# A nanobody against a Methanosarcinaceae sulfatase

Our target is a sulfatase from Methanosarcinaceae: MKVLECSTIDIAPTISRLLKIPMVPPSGRPIPEVENYASERICKRAVIIVVDSLGYSLYRYLSPVMKNLHEFAEKGLLFKCRSPANITSPAIASIFTGYLPEEHHIYSTADIYIETAKNSDNPKLRSIMEWAYRAGMNVAAVIETEGAESFRGRIKDFYGVPNSEDILDYDSRITEYALQSLREKPDILAVHLRTLDRYSHRAETWKEMKKAAKDIDENLEAIFRNAEKGTIFFICGDHAVHGGKKWLKNATHEEIKNHEDNYVALIVGCC

Our starting nanobody, numbered sequentially along its chain: QVQLQESGGGLVQPGGSLRLSCAASGTISSILRLGWYRQAPGKERELVASISKGGITFYAESVEGRFTISRDNVKNTLYLQMNSLKPEDTAMYYCRDYTRNSWGQGTQVTVSS

Co-folded model of the target and the binder:
């Protein structure tokens, strides 16, 4: 299998090119391999799924138990993808805007409000979702409650899911809202799955980490099955997992370096 | 909308076993997650266990190793096998459809000598 490389800031401009969204070009660049892959297929819609903490090397360890995602990657593209941020808020902001953290200045949800107050029309704060929405496209976002509030006044259809004591319940609820959104046939759907990240803070064994991975894969399969034909998926980690020193114990030098350098997995496939 | 009905509760001695059932009025095979909660007198409803469509389980620490959740998609029934019961397991037990956020009416479990 050929190892492809990119940056997470390349995702938004790639989607802009594929769906002809009139986005002002950001710092990221369209990914040539994705454009070529899509040129051989009918890709009318996009689904962006952020799998929180899905590091590139961690994905390689987990892929044997993520059968649906693994199959999707084998039929599509898998990238070793550089993330410019080690925590969720700035990493996700870079994925959706195509800008580096030093350009968008978003390091927390609170920063979104602060930077918007400075200049509500700043294109470096405008996600691919908002660009598509302003172009008259149908968009939806399904993420955590606080993050969902950052879309207020920027897109119409956004759904916030609160945290739950049952850490598997959160992604199940996210998935249910995603399935509801898919029935409305959005041009772009954004989804944020967090079970892997939440398990990484609690897990003491590989068995627990594999359980989180299987749960995410089950939710991904539900989303894959319910998407319209001609949907291109971007399934991406936001940053490398913060815990997991136990799995690094047996890792190769290259795997450790990939983790330390904050490489995430990006899987691209059309259904 | 799926209707949920619990059964199988009762009075049992410490160390005993009970099996709770939750019969659904419709197909459960597409329900992403089902769960059991319990509520003791004067306390808030708390999670006991949940199970995904593909059989992936979560257990509260207080019941892990003693309770087993399962689902039978053919019979449209959720189960909770409760072994090594303790007095602190005394509660009204509810099943929950996480997808629709709907609840059964509950079944009483009482563990006393």
């Amino acid at each position: 299998m050929k190892v492809l490389e990119c940056s997470t800031i390349d995702i938004a401009p790639t989607i802009s090119r594929l769906l002809k969204i009139p986005m002002v070009p950001p710092s990221g660049r369209p990914i040539p391999e994705v454009e070529n892959y899509a040129s051989e297929r009918i890709c009318k819609r996009a689904v962006i799924i952020v799998v929180d903490s899905l590091g590139y090397s961690l994905y390689r360890y987990l892929s044997p138990v993520m059968k649906n995602l693994h199959e999707f990657a084998e039929k599509g593209l898998l990238f070793k993808c550089r993330s410019p941020a080690n925590i969720t808020s700035p990493a996700i902001a870079s994925i959706f805007t195509g800008y580096l953290p030093e350009e968008h200045h978003i390091y927390s949800t609170a920063d979104i409000y602060i930077e918007t107050a400075k200049n509500s029309d700043n294109p470096k704060l405008r996600s691919i979702m908002e660009w598509a929405y302003r172009a008259g496209m149908n968009v939806a976002a399904v993420i955590e409650t606080e993050g969902a509030e950052s879309f207020r006044g920027r897109i119409k259809d956004f759904y916030g899911v609160p945290n739950s004591e049952d850490i598997l319940d959160y992604d199940s609820r996210i998935t249910e809202y995603a399935l509801q959104s898919l029935r409305e046939k959005p041009d772009i759907l954004a989804v944020h799955l967090r079970t892997l990240d939440r398990y990484s803070h609690r897990a003491e064994t590989w068995k627990e980490m594999k359980k989180a991975a299987k749960d995410i894969d089950e939710n991904l399969e539900a989303i894959f099955r319910n998407a319209e034909k001609g949907t291109i998926f971007f399934i991406c980690g936001d940053h490398a997992v913060h815990g997991g020193k136990k799995w690094l114990k047996n890792a190769t030098h290259e795997e450790i370096k990939n983790h330390e350098d904050n490489y995430v997995a990006l899987i691209v496939g059309c259904c | 909308q799926v209707q949920l009905q619990e059964s199988g509760g009762g009075l049992v001695q410490p160390g005993g076993s009970l099996r709770l059932s939750c019969a659904a009025s419709g197909t459960i095979s597409s329900i992403l997650r089902l769960g059991w909660y319990r509520q003791a007198p004067g306390k808030e409803r708390e999670l006991v266990a949940s199970i995904s469509k593909g059989g992936i389980t979560f257990y509260a620490e207080s019941v892990e190793g003693r309770f087993t959740i399962s689902r039978d998609n053919v019979k449209n029934t959720l189960y909770l096998q409760m072994n090594s019961l303790k007095p602190e397991d005394t509660a009204m037990y509810y099943c929950r459809d996480y997808t629709r956020n709907s609840w059964g009416q509950g079944t009483q479990v009482t563990v006393s000598s």

Every structure and effect you will meet comes from prediction, and none has been measured.

## Across the three binding loops

We begin in the binder's CDR3 with N101G. In silico, affinity declines relative to the parent, meaning the best design so far. Asn101 has no steady contact with the target, yet with glycine the model cannot place the binder confidently. The contacts don't explain this, and we keep asparagine.

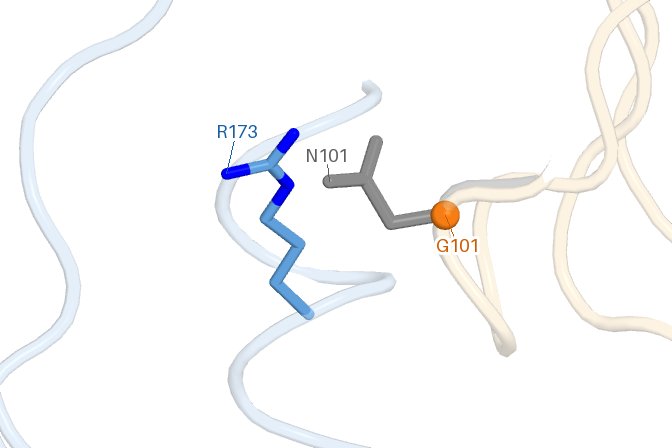
N101G, laid onto the parent's pose near target Arg173, with the old side chain gray, the new one orange and target residues blue. Each close-up shows one of several predicted models, with close polar atoms joined by dashes; a bond that most other predictions lack is treated as absent in the text.

The G54R variant, in CDR2, loses a great deal of predicted affinity. The binder's Gly54 hydrogen-bonds through its backbone to the target's Glu218, and with arginine no reliable pose emerges. An opposite charge sounds attractive, but this spot may need glycine's small size or backbone freedom.

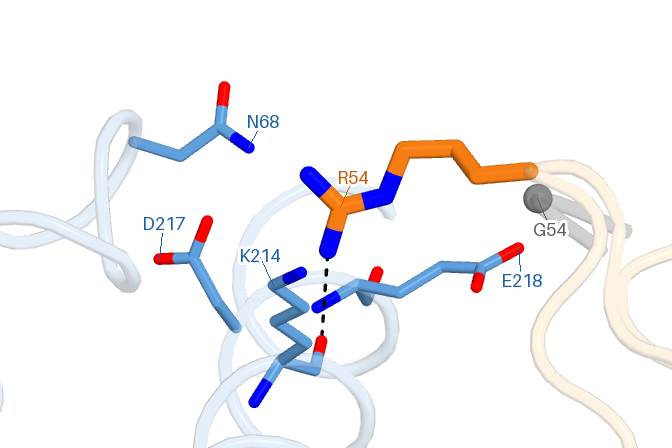
G54R with target Lys214, Asp217 and Glu218.

Now R33I, in CDR1: it greatly weakens predicted affinity. The binder's Arg33 rests against the target's Leu168 and Ser172, hydrogen-bonds to that serine and forms a salt bridge with the target's Asp215. Isoleucine offers neither the charge nor the reach, which probably explains why the pose becomes uncertain.

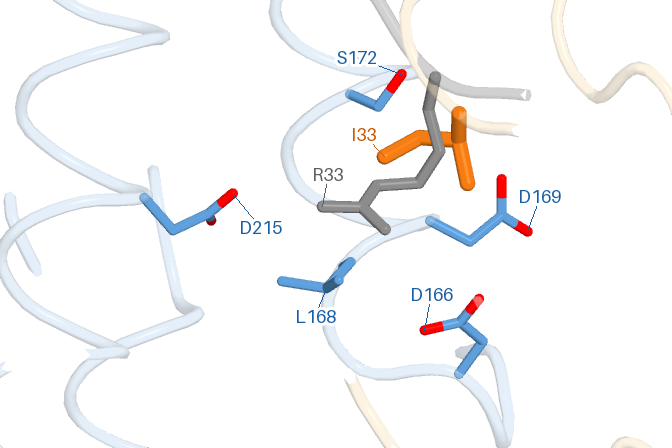
R33I with target Leu168, Asp169, Ser172 and Asp215.

In the F58D variant, back in CDR2, the modelled interaction is strengthened. The binder's Phe58 lies against the target's Asp166. Aspartate instead forms salt bridges with the target's Arg202 and Lys211, hydrogen-bonds to its Tyr199 and touches its Leu168. These partners apparently outweigh the like charge of Asp166 nearby.

Meanwhile, the target's Asp166 trades a hydrogen bond with binder Ser50 for one with framework Tyr37, and binder Ile56 now reaches target Glu218. This variant becomes the parent.

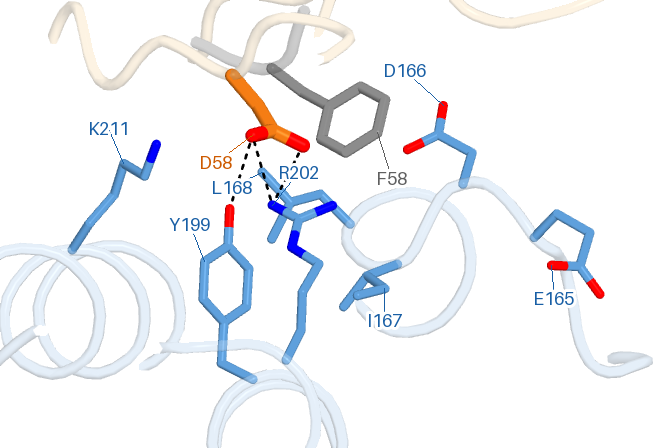
F58D with target Asp166, Leu168, Tyr199, Arg202 and Lys211.

## The far end of CDR3

With N101W, the predicted interaction is severely undermined. In this parent, the binder's Asn101 only grazes the target's Arg173. Tryptophan could in principle stack against an arginine, but the model finds no convincing placement for the binder.

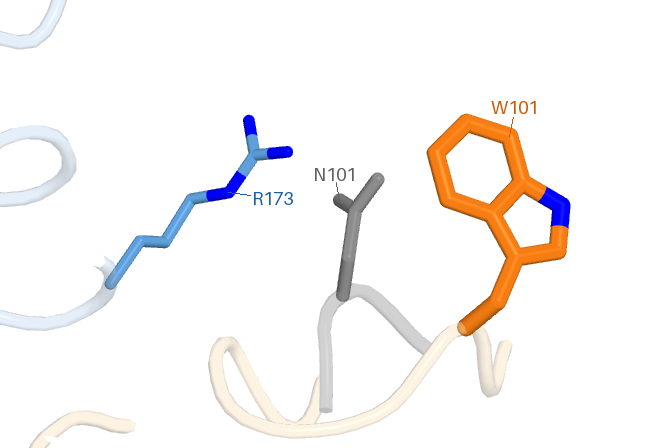
N101W with target Arg173.

For N101Y, predicted affinity is heavily compromised. Tyrosine replaces the same lightly touching asparagine, and the pose is again unresolved. Since glycine also loses here, bulk cannot be the whole story. Perhaps asparagine helps shape the binder's loop.

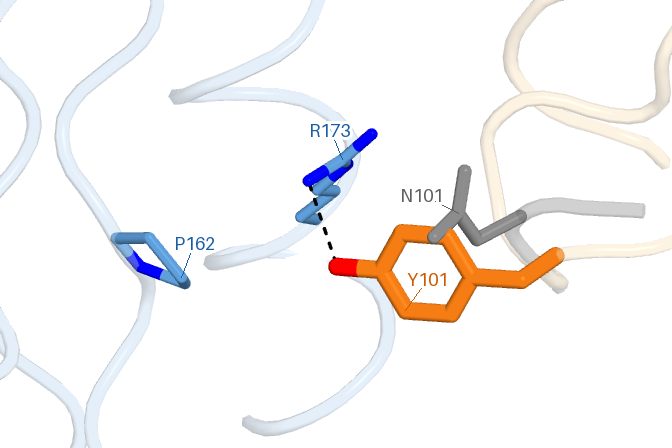
N101Y with target Pro162 and Arg173.

## CDR2 and its neighboring loops

In silico, the affinity of S52A falls far below the parent's. The binder's Ser52 hydrogen-bonds to the target's Glu218. Alanine removes just the hydroxyl, and the model loses confidence in the complex, suggesting that this small polar contact helps anchor CDR2.

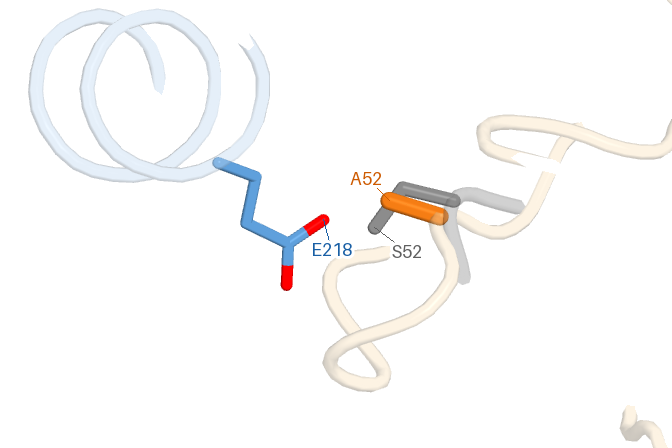
S52A with target Glu218.

The I56W+D58W+T99R variant loses much of its predicted affinity. In the parent, binder Ile56 nestles against the target's Lys211, Lys214 and Glu218, binder Asp58 makes its salt bridges, and binder Thr99 touches the target's Glu176. The variant has no dependable pose. Crowding by the tryptophans and loss of the acid are both plausible causes, but we cannot single out an edit.

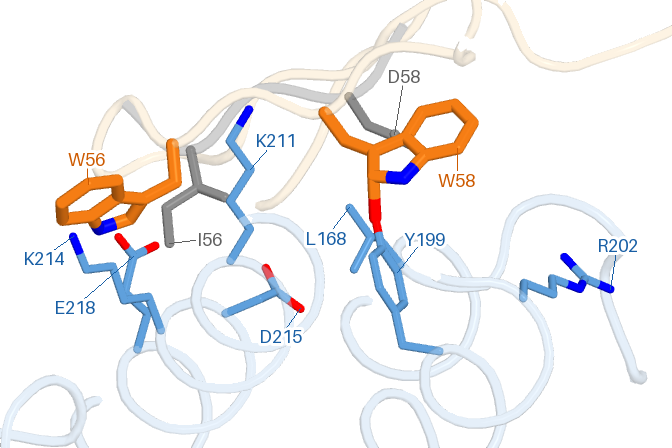
I56W and D58W with target Leu168, Tyr199, Arg202, Lys211, Lys214 and Glu218.

Next comes L32M+G55N+T99K, which improves predicted affinity. In CDR1, the binder's Leu32 touches only the target's Thr175. The longer, flexible methionine also reaches the target's Glu176, Glu218, Asn219 and Ala222, and its backbone hydrogen-bonds to Glu176. Binder position 55 goes from brushing Glu218 to having no steady contact, while Lys99 leans on Glu176 as threonine did.

Elsewhere, binder Arg33 gains packing against target Ser172, the backbone of binder Lys53 bonds to target Glu218, and binder Arg96 pairs with target Asp166. Methionine's wider reach is a tempting explanation, but no variant isolates it. All three edits go into the new parent.

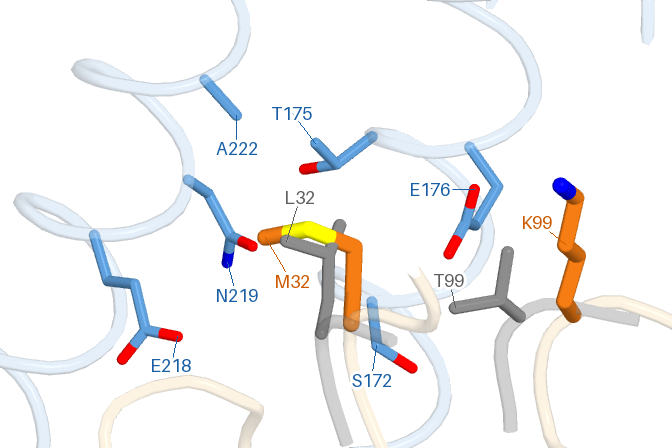
L32M and T99K with target Ser172, Thr175, Glu176, Glu218, Asn219 and Ala222.

## The middle of CDR3

In the Y98M variant, the modelled interaction is greatly weakened. The binder's Tyr98 hydrogen-bonds to the target's Asp166 and lies against both that residue and Asp169. With methionine, the pose is uncertain. A greasy side chain without a hydroxyl may be a poor match for this acidic surface.

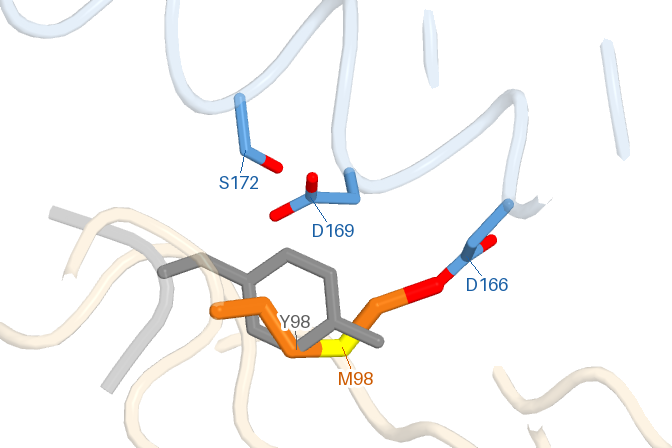
Y98M with target Asp166, Asp169 and Ser172.

With Y98S, the predicted interaction is strongly reinforced. Serine gives up tyrosine's aspartate contacts and engages further along the target's helix. It sits against Ser172, hydrogen-bonds to Glu176 and makes a backbone hydrogen bond to Arg173.

Look at its neighbors, too. The binder's Asp97 and Arg100 now bond to target Arg173 through their backbones, and binder Asn101 also hydrogen-bonds to it. There are losses: binder Met32 and Lys53 let go of target Glu218, and binder Tyr37 no longer packs against target Asp166. My inference is that a small polar residue lets CDR3 settle against the helix as neither tyrosine nor methionine does. We carry Ser98 forward.

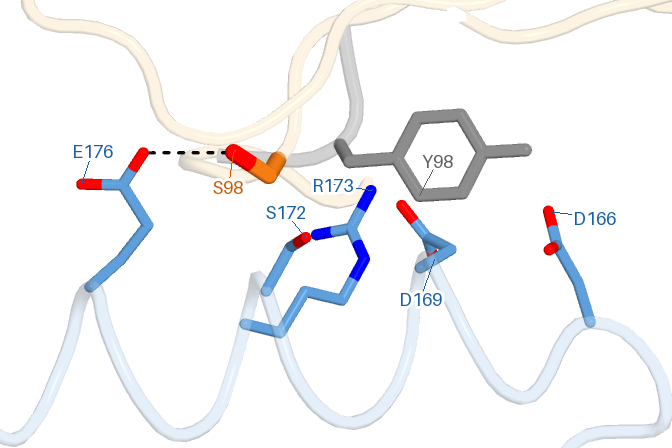
Y98S with target Asp166, Asp169, Ser172, Arg173 and Glu176.

## The edges of the interface in CDR2 and CDR3

For S52N, predicted affinity is badly compromised. The binder's serine bonds to the target's Glu218, whereas asparagine bonds to its Asp215. Binder Arg33 gains a hydrogen bond to target Ser172, but the design still suffers. Taken with alanine, this suggests that position 52 needs a short donor aimed at Glu218, and that another hydrogen bond is no substitute.

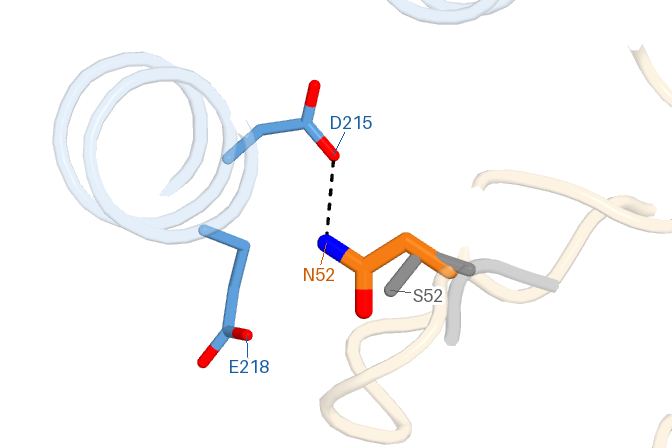
S52N with target Asp215 and Glu218.

In silico, R100W has affinity about on par with the parent. Tryptophan makes no steady contact, so the backbone bond from binder position 100 to target Arg173 disappears, along with those Arg173 receives from or offers to binder Asp97, Ser98 and Asn101. Binder Arg96 gains a salt bridge to target Asp169, which may compensate. So we should be wary of treating the Arg173 bonds as indispensable. The parent stays.

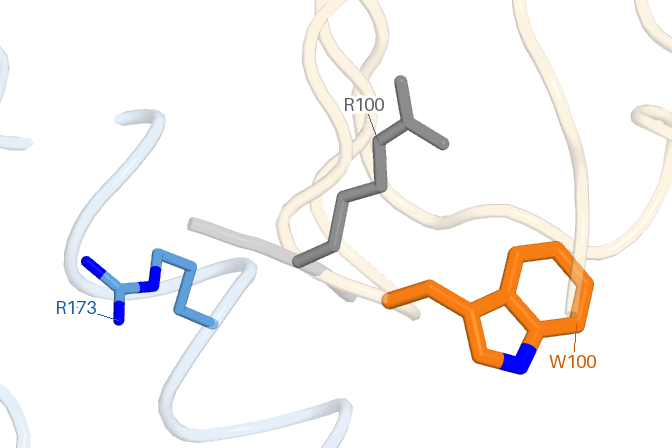
R100W with target Arg173.

The R100E variant loses predicted affinity. Glutamate keeps arginine's backbone bond to the target's Arg173, while binder Asn101 loses its bond to that residue. But tryptophan loses that bond too, at no clear cost. A likelier reason is the added negative charge near a largely acidic face of the target, though no contact shows it directly.

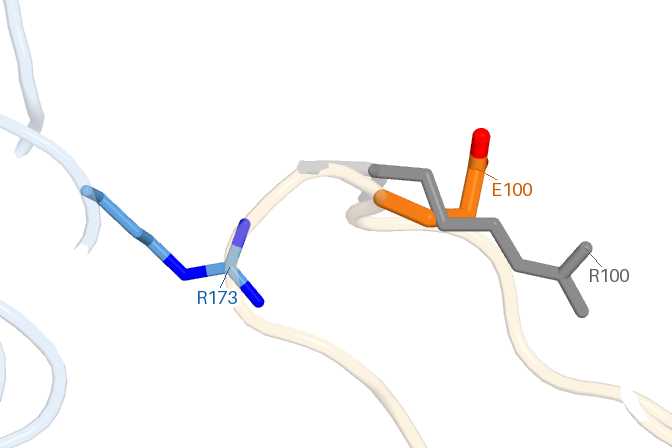
R100E with target Arg173.

## Contacts along the target's helices

Now I56R: it sharply weakens predicted affinity. The binder's Ile56 fits against the target's Lys211, Lys214, Asp215 and Glu218, and with arginine the model cannot settle on a pose. Charged residues have hydrocarbon stems, which a compact hydrophobic side chain can cover. Arginine may be too long, and may be repelled by the lysines.

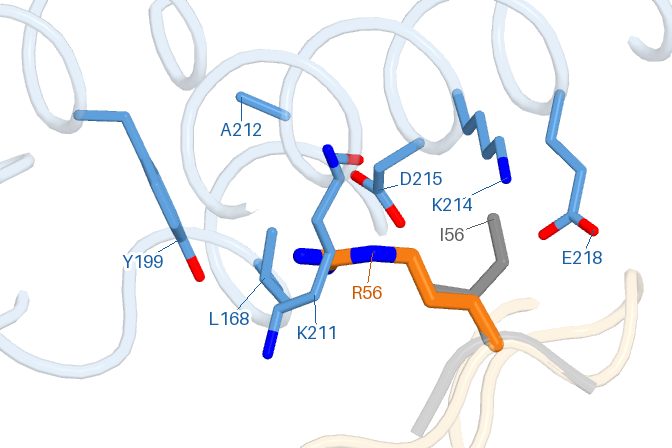
I56R, laid onto the parent's pose, with target Lys211, Lys214, Asp215 and Glu218.

In the R33S+G54R+N55K variant, the modelled interaction is far weaker, and no trustworthy pose remains. Serine cannot make binder Arg33's salt bridge to target Asp215, nor is it likely to span the target's Leu168, Asp169 and Ser172. Binder Gly54, with its backbone bond to target Glu218, is replaced, as is Asn55, which only skims that glutamate. Single edits at 33 and 54 were already costly, so we learn little about Lys55.

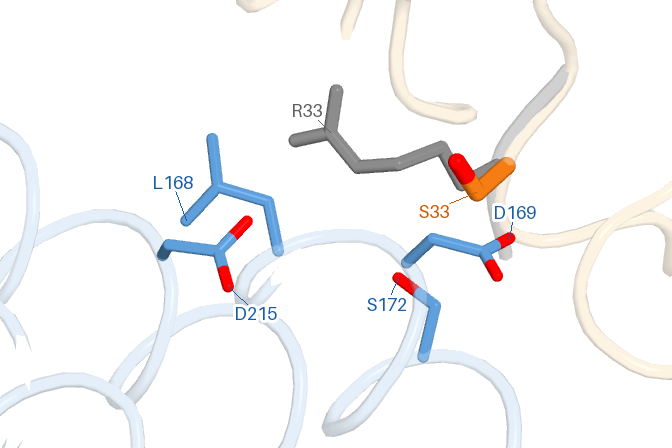
R33S, laid onto the parent's pose, with target Leu168, Asp169, Ser172 and Asp215.

With G54S+D97M+S98Q, the predicted interaction is deeply undermined. In the parent, binder Gly54 bonds to target Glu218, binder Asp97 to target Arg173, and binder Ser98 to both Arg173 and Glu176. Each replacement is larger, and the binder's placement becomes doubtful. That fits a preference for small residues at 54 and 98, though we cannot divide the blame.

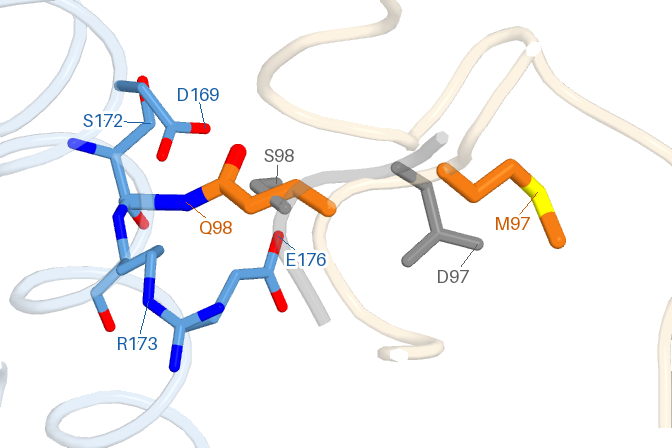
D97M and S98Q with target Asp169, Ser172, Arg173 and Glu176.

## What this target wants

The best design overall carries L32M+G55N+F58D+Y98S+T99K. It has a confidently modelled interface and far better predicted affinity than the start.

Here is its sequence: QVQLQESGGGLVQPGGSLRLSCAASGTISSIMRLGWYRQAPGKERELVASISKGNITDYAESVEGRFTISRDNVKNTLYLQMNSLKPEDTAMYYCRDSKRNSWGQGTQVTVSS

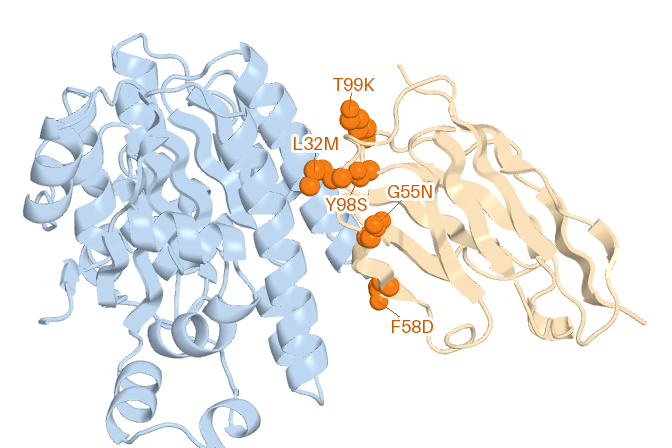
The final complex, with the target pale blue, the binder pale orange and side chains that differ from the start as orange spheres.

The site is mainly two helical stretches of the target, Leu168 to Leu179 and Lys211 to Ala222, plus Asp166 in a loop, which the binder's framework Tyr37 and Leu47 contact. Across those helices, the predictions favor arginine at binder position 33, reaching from target Leu168 and Ser172 to Asp215. Methionine at 32 also spans both, although its benefit is never tested alone.

In CDR2, they favor serine at 52 and glycine at 54, both bonding to target Glu218. They also favor compact, hydrophobic isoleucine at 56, and aspartate at 58 to pair with target Lys211.

In CDR3, they favor a small polar serine at 98, beside target Ser172, Arg173 and Glu176, and asparagine at 101. Position 100 tolerates arginine or tryptophan.

The predictions argue against removing Arg33 or the Ser52 hydroxyl, lengthening residue 52, or placing arginine at 54 or 56. They also disfavor methionine at 98, an acid at 100, and glycine or aromatic rings at 101. Across this acid-rich surface, they reward side chains that fit their immediate neighbors, and positive charge alone is not enough.